Client: The target is a bacterial beta-ketoacyl-[acyl-carrier-protein] synthase III C-terminal domain-containing protein.

Target sequence: MRPDALFLAGLAAYLPPVLSAETAAARGWYDPDNLHHDGWTGAAVAGDTPPAEMAVHAARTALARSGVPATDLDLLLYADTFPQGPHCWCPQHHVERLVVGRGIPAIELRQGCAGMLDALDLAAAYLAVPGRRAALLTGADNFGVDPATGPDPALRWRYADNGNTHRGSVLGDAATAAVLSNRGGFARVLSIATRSLSELEELYRGGEPMFPPAHGPDRPFRLGRRFADYDRQHPGALSQALTRLGDARTDLARQVLAEAELPADRVTRVLHVFAGTERYLKHLLDPLGIDPARGLLEFGRGLGHLGVGDQLAGLEHLLLTGQVGPGDHVLMMANGTGASLGCAVLAIDERPEWAW

Starting binder: MFDQFRDIFYFLQYIRFKHGIDADEIHRFYNEIMRRLEEQGVRLRDADDLEDFLRRNAGDPRFRRLLPLFREFYREYFDDR

In silico complex, binder last:
């Protein structure tokens, strides 16, 4: 969609201290072979900090930076991927109570790693209604806490152990937040689109039953094994499934570029799901004709994949380091488990005061 | 298994887009490679192992065609220099 007037007014990332992949390997948590194979150099590690507490911190910073008063906020969206706390407890209400305190609609979005793009798309539609003004988008995960056994410093490193041929991703902890306004901000949302590929849901559960769900150090999250299970259950279908996902992602990126009237060679930088190797960026961007150097390889490989946080953390980094500024355009791309897809184009109009 | 799937998948998508190879043929290549890896008891650790596998199977004309294409892909995707 092409929003008529939608601005990014505030932005923040809460990034815990980094633990290097070399240190994790020396401690016996990370397979030393992965250091040479997967390209990850570190992970942001929040210890036992609950995701919702990190989200409150990021949301307060983003709101302060926005100059948007809390009384203008009409919606709160909270994106996440992993368990947030007790059954039936709502992290979005924790954030609303502490950051807004007016009982505005607060909704949790469990849309995998694309959830912040779903939040952007829903907020765009919500703010198009007359009389609505601004929305707070936030989200967080802590990948190092098992719901039953608590914090485990080795746990996230096991997610990368999917067998000799599936190294997996290193997952990092973060919270991110954005304030959207229909009255102004340092960047415009020129286009936003989301899509579901629900025919691929079996790919993301593989051989794991819906109940009991796998968790803990004995049954860690292992996406690569789920893909291998899918291939075994549906002989010859994995290549078709992954091709459908990649083609839909490329088509959605082409759609938002076309809607923004932006040629691919005018994309200053790309915000994407973080990866450890340049091979991912080439695979992602070559079909679009975009130079993989416009991605965020070095920043992302040092933090891990931050669940819903990669794109907004990447944008904050680019602004704080002066790598984007007035006149620049940014392509946002996200794909997540489910499968879900999101793309957006931003135009940077101003250097925000906090990015000096 | 995802790195094995990932790097073979990246290779086959590369030749699909770069050399205009039909998607149905790409899926047949993928399935045949995976079938032979299982039959031969081969597990690929890196791109060099995939090249060696393609070279060892180059007696089949289909795989002979893939070997120079993989060397092109390797230069483009794995060149750290």
């Amino acid at each position: 969609m092409r929003p008529d007037a939608l601005f990014l007014a505030g932005l923040a990332a809460y990034l815990p201290p980094v633990l290097s992949a070399e240190t994790a390997a020396a401690r016996g948590w990370y397979d030393p072979d992965n250091l040479h194979h997967d390209g990850w150099t570190g992970a942001a590690v929040a210890g036992d900090t609950p995701p919702a507490e990190m989200a409150v911190h990021a949301a307060r910073t983003a709101l302060a930076r926005s100059g948007v008063p809390a009384t203008d906020l009409d919606l709160l969206l909270y994106a996440d991927t992993f368990p947030q706390g007790p059954h039936c407890w709502c992290p979005q209400h924790h954030v609303e109570r502490l950051v807004v305190g007016r009982g505005i609609p607060a909704i949790e979005l469990r849309q995998g790693c694309a959830g912040m793009l779903d939040a952007l798309d829903l907020a765009a539609a919500y703010l198009a209604v007359p009389g609505r003004r601004a929305a707070l988008l936030t989200g967080a995960d802590n990948f190092g806490v098992d719901p039953a056994t608590g914090p485990d410093p080795a746990l996230r490193w096991r997610y990368a152990d999917n067998g000799n041929t599936h190294r997996g991703s290193v997952l990092g902890d973060a919270a991110t937040a954005a304030v959207l306004s229909n009255r102004g901000g340092f960047a415009r949302v020129l286009s936003i689109a989301t899509r579901s590929l629900s025919e691929l849901e079996e790919l993301y559960r593989g051989g794991e039953p819906m109940f009991p769900p796998a968790h803990g150090p004995d049954r860690p999250f292992r996406l690569g094994r789920r893909f291998a299970d899918y291939d075994r259950q549906h002989p010859g279908a994995l290549s078709q499934a992954l091709t459908r996902l990649g083609d839909a992602r490329t088509d959605l990126a082409r759609q938002v570029l076309a809607e923004a009237e932006l040629p691919a060679d005018r994309v200053t930088r790309v915000l994407h799901v973080f990866a450890g190797t340049e091979r991912y960026l080439k695979h992602l961007l070559d079909p679009l004709g975009i130079d993989p150097a416009r991605g965020l390889l070095e920043f992302g490989r040092g933090l891990g994949h931050l669940g819903v946080g990669d794109q907004l953390a990447g944008l904050e980094h680019l602004l704080l380091t002066g790598q984007v500024g007035p006149g620049d355009h940014v392509l946002m791309m996200a794909n997540g488990t489910g499968a879900s897809l999101g793309c957006a184009v931003l135009a940077i109009d101003e250097r925000p005061e906090w990015a000096w | 298994m995802f790195d094995q799937f990932r790097d073979i998948f990246y290779f086959l998508q590369y030749i699909r887009f770069k050399h205009g190879i039909d998607a149905d043929e790409i899926h047949r290549f993928y399935n045949e490679i995976m079938r032979r890896l299982e039959e031969q008891g081969v597990r690929l650790r890196d791109a060099d192992d995939l090249e060696d596998f393609l070279r060892r199977n180059a007696g089949d004309p289909r795989f002979r065609r893939l070997l120079p294409l993989f060397r092109e892909f390797y230069r483009e995707y794995f060149d750290d220099r």

Consultant: Every structure and binding outcome here is a prediction, with no measurement behind it.

Client: In the first round, what's the verdict on Y77W? Binder Tyr77 rests against target Arg279 and Lys282 and hydrogen-bonds to Asp286.

Consultant: Neutral, with predicted binding unchanged, so the starting design remains the baseline. Tryptophan gives up the Asp286 bond but reaches target His283, perhaps an even trade.

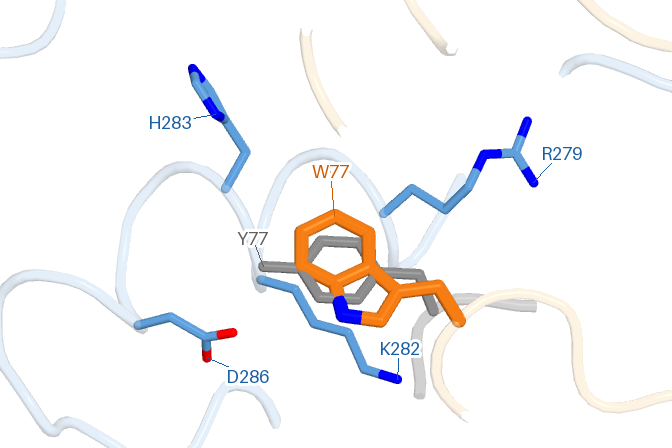
Y77W beside target Arg279, Lys282, His283 and Asp286, with the old side chain gray, the new orange and target residues blue. Here and below, any dashes link polar atoms that lie close in one sampled model; the text goes by what most predictions agree on, which may be fewer bonds.

Client: Before I order R43K, does it hurt binding? Binder Arg43 grazes target Asn164 and Thr165.

Consultant: No, it's predicted to be essentially neutral. Lysine keeps the charge and brushes Asn164, so little changes at this peripheral loop.

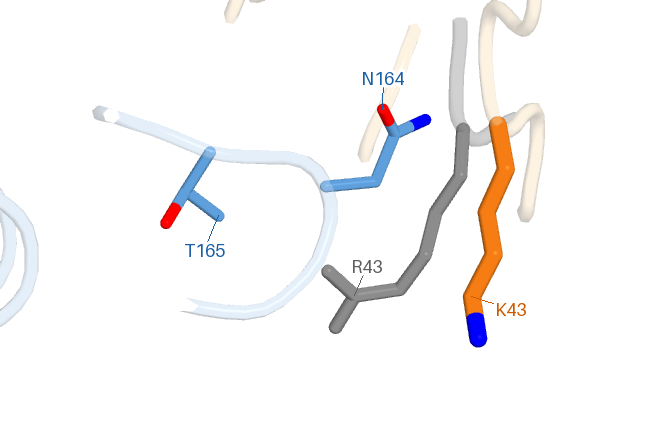
R43K near target Asn164 and Thr165.

Client: Can M1G/H27D/E76D be regarded as beneficial? Binder Met1 has no steady partner, His27 hydrogen-bonds to target Ser239 and lies against Gln240 and Thr243, and Glu76's backbone bonds to target Lys282.

Consultant: No, it's predicted to be detrimental. Gly1 gains backbone bonds to target His37 and Arg279, and Asp76 keeps its bond. Asp27 holds Ser239 but loses Thr243, possibly missing the ring's breadth, though no replacement is isolated.

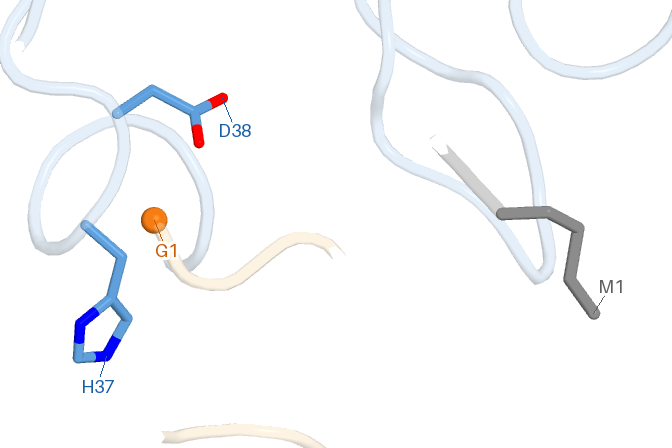
M1G near target His37 and Asp38, with the old binder laid onto the new pose.

Client: True or false: Q13S would favor binding over the baseline. Binder Gln13 hydrogen-bonds to target Thr243 and leans on His283.

Consultant: False; modelled binding is about the same. The shorter serine loses Thr243 and only skims His283, suggesting that bond is dispensable.

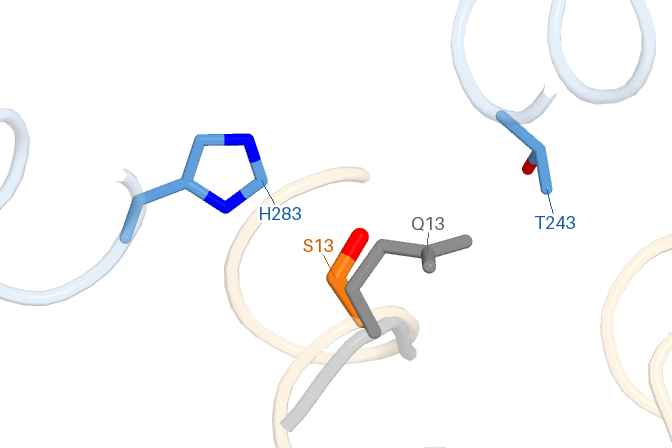
Q13S beside target Thr243 and His283.

Client: Characterise M1Q/D3N/R16E/H27N. Besides Met1 and His27, it changes binder Asp3, which contacts target His166 and Arg167, and Arg16, salt-bridged to target Asp247.

Consultant: Unfavourable: predicted binding suffers greatly, and no reliable pose emerges. Glu16 would put a negative charge opposite Asp247, a plausible but unproven cause.

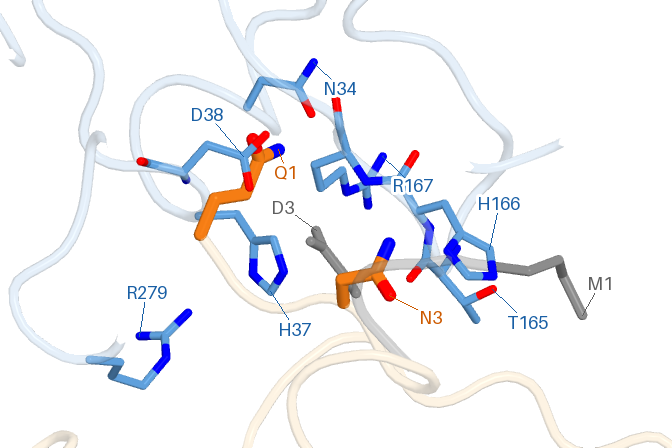
D3N and M1Q near target His37, His166 and Arg167, with the variant laid onto the earlier pose.

Client: Determine whether binding rises after Y10Q/Y30S/E76F/F78N. Binder Tyr10 nestles against target Arg279, Tyr280 and His283; Tyr30 meets target Ser239, Glu76 target Lys282, and Phe78 target Arg279.

Consultant: No, it's predicted to fall sharply, leaving the binder's placement uncertain. Swapping several interface rings for smaller polar groups probably removes too much packing surface.

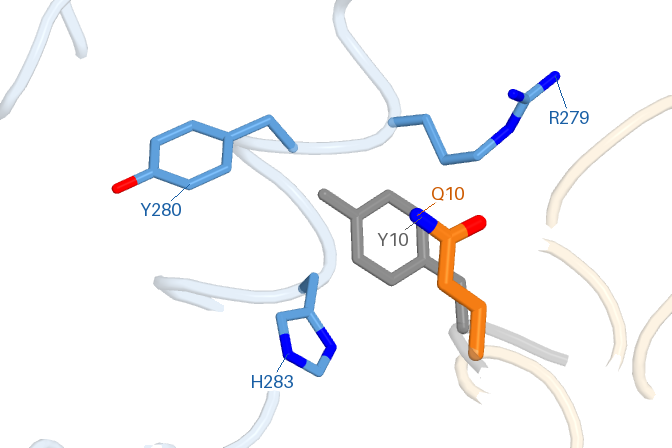
Y10Q beside target Arg279, Tyr280 and His283.

Client: What's the verdict on F9V/D46Q/E76D/Y77V? Binder Phe9 touches target Leu242, Thr243 and His283, Asp46 has no steady contact, and Glu76 and Tyr77 both meet target Lys282.

Consultant: Unfavourable, with much weaker predicted binding. Val9 keeps only Leu242 and Val77 loses the bond to target Asp286, while Gln46 and Asp76 change little. Shrinking both rings may leave gaps.

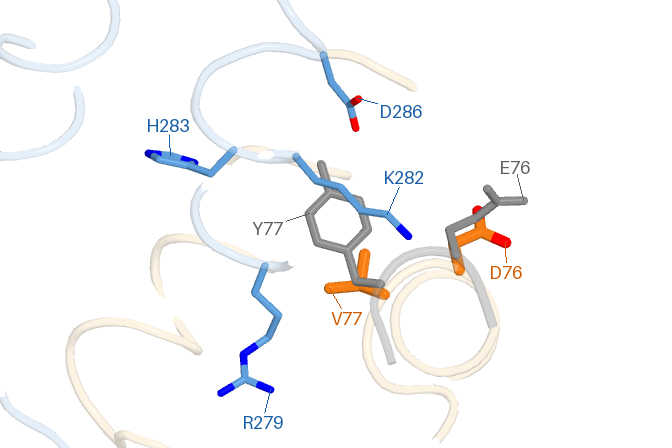
Y77V and E76D beside target Arg279, Lys282, His283 and Asp286.

Client: Before M1R/D3M/F9M/Y10E goes on the order sheet, does it hurt? Binder Met1 is free, Asp3 holds target Arg167's backbone, and Phe9 and Tyr10 share target His283.

Consultant: Yes, modelled binding suffers badly, and the pose shifts. Arg1 and Met3 find no steady partners, and Met9 meets target Ser239 and Leu242. Glu10 pairs with target Arg279 while binder Asp7 loses that bridge, so charge may be a poor substitute for tyrosine's ring.

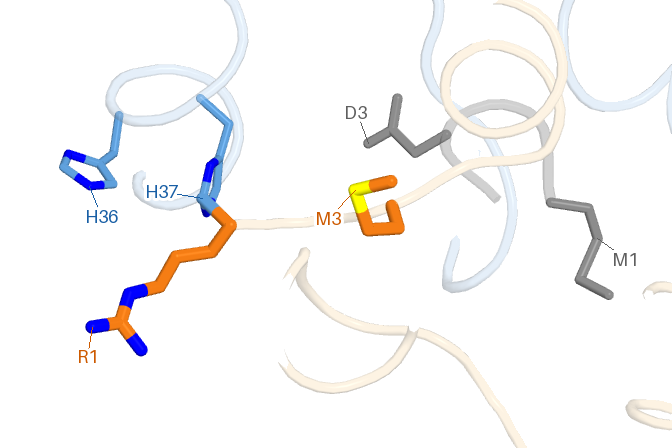
M1R and D3M near target His36 and His37, with the old binder laid onto the new pose.

Client: Can M1Q/F2H/F17S/L44H be considered beneficial? Binder Met1 and Phe2 lack steady contacts, Phe17 rests on target Pro287, and Leu44 grazes target Asn164.

Consultant: No, it's predicted to be inconsequential. In a shifted pose, Ser17 loses Pro287 and Gln1 brushes target Leu223 and Phe227. His2 reaches target Leu242 and His44 bonds to target Arg167, perhaps offsetting the losses.

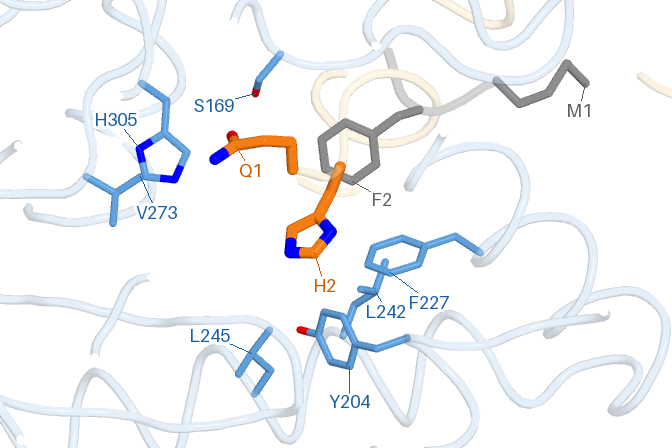
M1Q and F2H near target Phe227 and Leu242, with the old binder laid onto the new pose.

Client: True or false: F9H would favor binding. Binder Phe9 sits against target Leu242, Thr243 and His283.

Consultant: True, by prediction, and it becomes the baseline. His9 keeps only Leu242, as valine did, so contacts don't explain the gain. A smaller, polar ring may suit this partly polar patch.

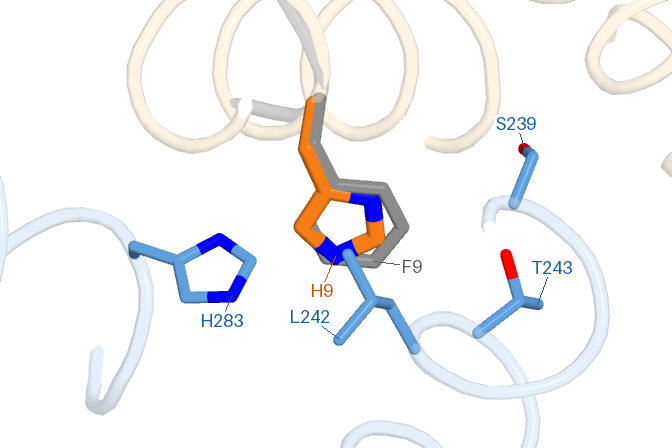
F9H beside target Ser239, Leu242, Thr243 and His283.

Client: Characterise Y77W on this baseline, where binder Tyr77 lies along target Arg279 and hydrogen-bonds to Lys282's backbone and Asp286.

Consultant: Neutral: computed binding is essentially unaltered, so tyrosine stays. Tryptophan again trades hydrogen bonding for contact with target His283, suggesting either large ring serves.

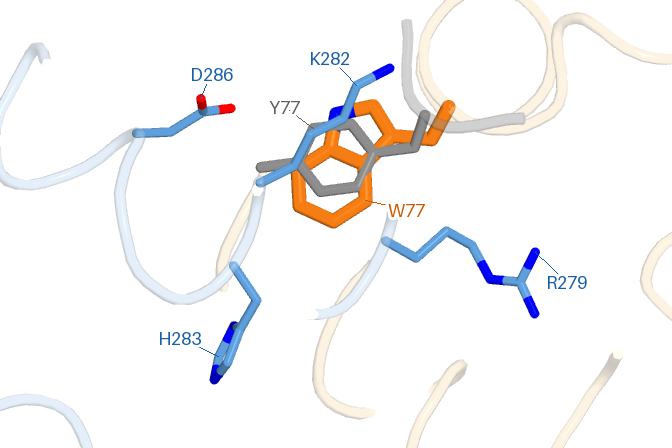
Y77W beside target Arg279, Lys282, His283 and Asp286.

Client: Determine whether binding rises after F5I/F17R/R45Y/Y77W. Binder Phe5 touches target Ala228 and Leu238, Phe17 target Pro287, Arg45 lightly target His37, and Tyr77 is as before.

Consultant: Yes, it's predicted to rise, and this set joins the baseline. Ile5 keeps its partners and adds target His166 and a backbone bond to Thr165. Arg17 retains Pro287 and salt-bridges target Asp286, while Tyr45 skims His37 and target Asn164. Since Y77W alone was neutral, the gain likely involves the others.

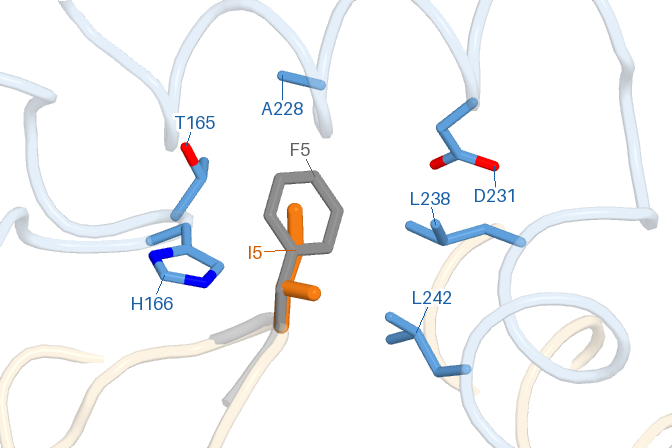
F5I among target Thr165, His166, Ala228 and Leu238.

Client: What's the verdict on M1Q/D3Q/H27S/Y45N? Binder Met1 now contacts target His37 and Arg279, Asp3 target His166 and Arg167, His27 target Ser239, Gln240 and Thr243, and Tyr45 faintly target His37 and Asn164.

Consultant: Unfavourable, with weaker predicted binding. Gln1 preserves its contacts, Gln3 trades Arg167 for target Asp38, and Asn45 disengages. Ser27 keeps only Gln240, which may account for some of the loss.

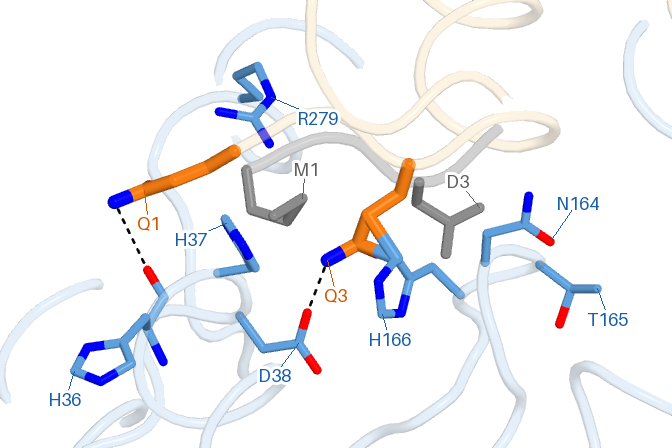
M1Q and D3Q near target His37, Asp38, His166 and Arg279.

Client: Before I order D3H/H27F/L44N/F78W, does it hurt? Binder Asp3 and His27 are as just described, Leu44's backbone bonds to target Asn164, and Phe78 leans on target Arg279.

Consultant: Yes, predicted binding suffers heavily. Trp78 keeps Arg279, but His3 switches to target Asp38 and Asn44 loses its bond. Phe27 cannot hydrogen-bond to target Ser239 and also loses Thr243, so a ring alone may not suffice there.

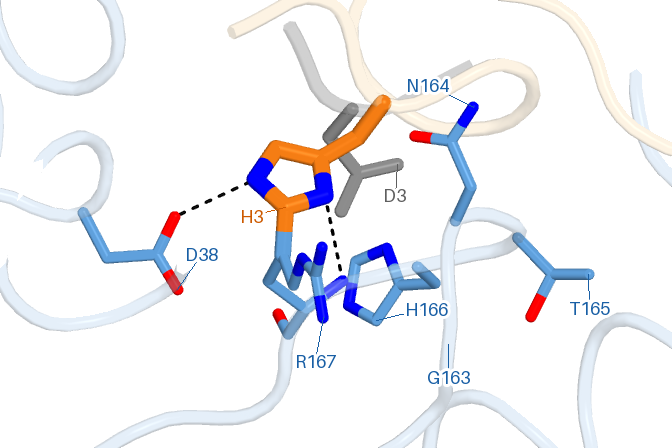
D3H near target Asp38, His166 and Arg167.

Client: Can M1G/A23V/R43E be regarded as beneficial? Binder Met1 touches target His37 and Arg279, Ala23 has no steady partner, and Arg43 brushes target Asn164.

Consultant: Yes, it's predicted to be beneficial, and becomes the baseline. Gly1 keeps the backbone bond to Arg279, Val23 just reaches target Thr243, and Glu43 still grazes Asn164. These small contact changes don't explain the gain.

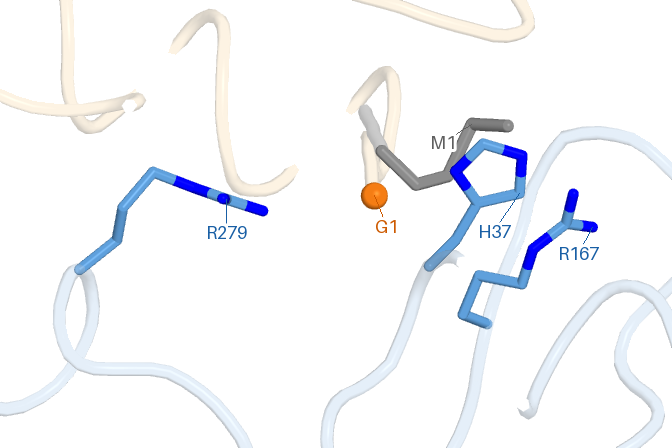
M1G near target His37, Arg167 and Arg279.

Client: True or false: G1R/I5V/D7E/Y45H would favor binding. Binder Gly1 and Asp7 engage target Arg279, Ile5 touches target His166, Phe227, Ala228 and Leu238, and Tyr45 rests on target Asn164.

Consultant: False; predicted binding barely moves. Arg1 pairs with target Asp31 but nears the like-charged Arg167, and Val5 loses Phe227 and Ala228. Glu7 keeps the Arg279 salt bridge, and His45's backbone bonds to target His37. Gains and losses may cancel.

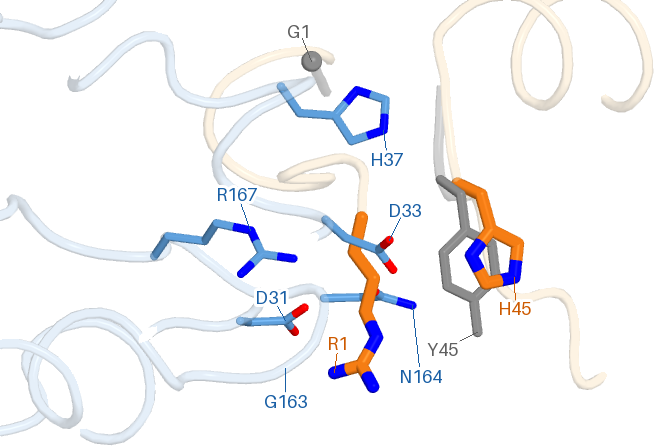
G1R and Y45H near target Asp31, His37, Asn164 and Arg167, with the old binder laid onto the new pose.

Client: Characterise Y30F. Binder Tyr30 lies against target Leu238 and Ser239.

Consultant: Neutral: modelled binding is about the same, and the baseline stands. Phenylalanine keeps both contacts, so the hydroxyl seems unnecessary.

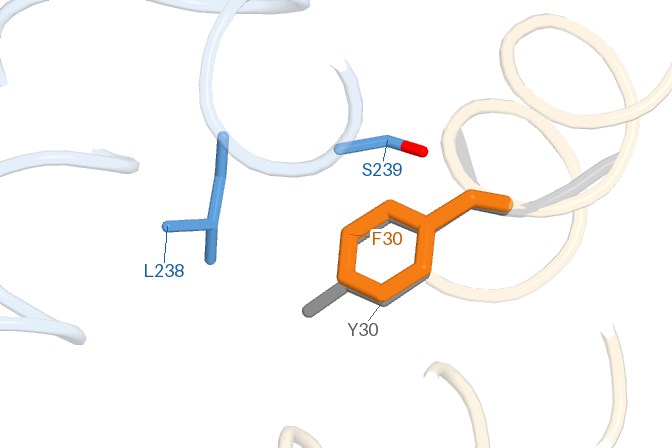
Y30F beside target Leu238 and Ser239.

Client: Which design is best overall?

Consultant: The one carrying F9H, F5I/F17R/R45Y/Y77W and M1G/A23V/R43E. Its interface is confidently modelled, and it is predicted to bind far better than the start.

Final binder: GFDQIRDIHYFLQYIRRKHGIDVDEIHRFYNEIMRRLEEQGVELYDADDLEDFLRRNAGDPRFRRLLPLFREFYREWFDDR

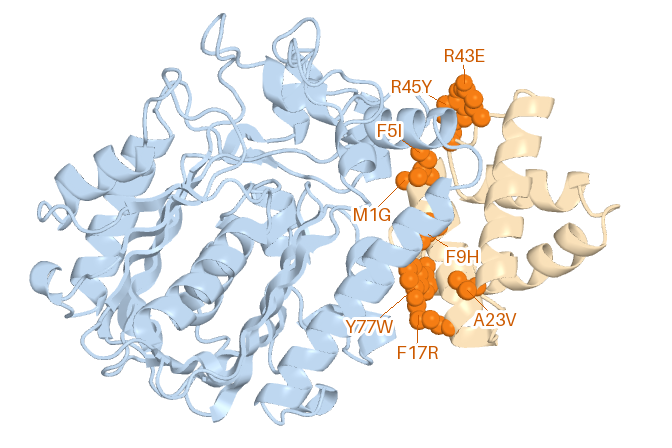
The final complex, with the target pale blue, the binder pale orange and side chains that differ from the start as orange spheres.

Client: What does this target want from a binder?

Consultant: The predictions favor a first helix with hydrophobic Ile5 against target Phe227, Ala228 and Leu238, His9 on target Leu242, and aromatic Tyr10 against target Arg279, Tyr280 and His283. An acid at binder position 7 pairs with target Arg279, and binder Arg16 with target Asp247. On the second helix, they favor His27, which both packs and hydrogen-bonds at target Ser239, and a ring at position 30. Near the binder's end, tyrosine or tryptophan at 77 covers target Arg279 and Lys282. Binder positions 1, 13 and 43 look tolerant.

Avoid stripping the interface rings or reversing Arg16's charge, and be wary of replacing binder Asp3 or His27, although Asp3 has no steady contact in the final model. These warnings all come from combined replacements, so individual blame remains uncertain; only F9H is predicted to help on its own.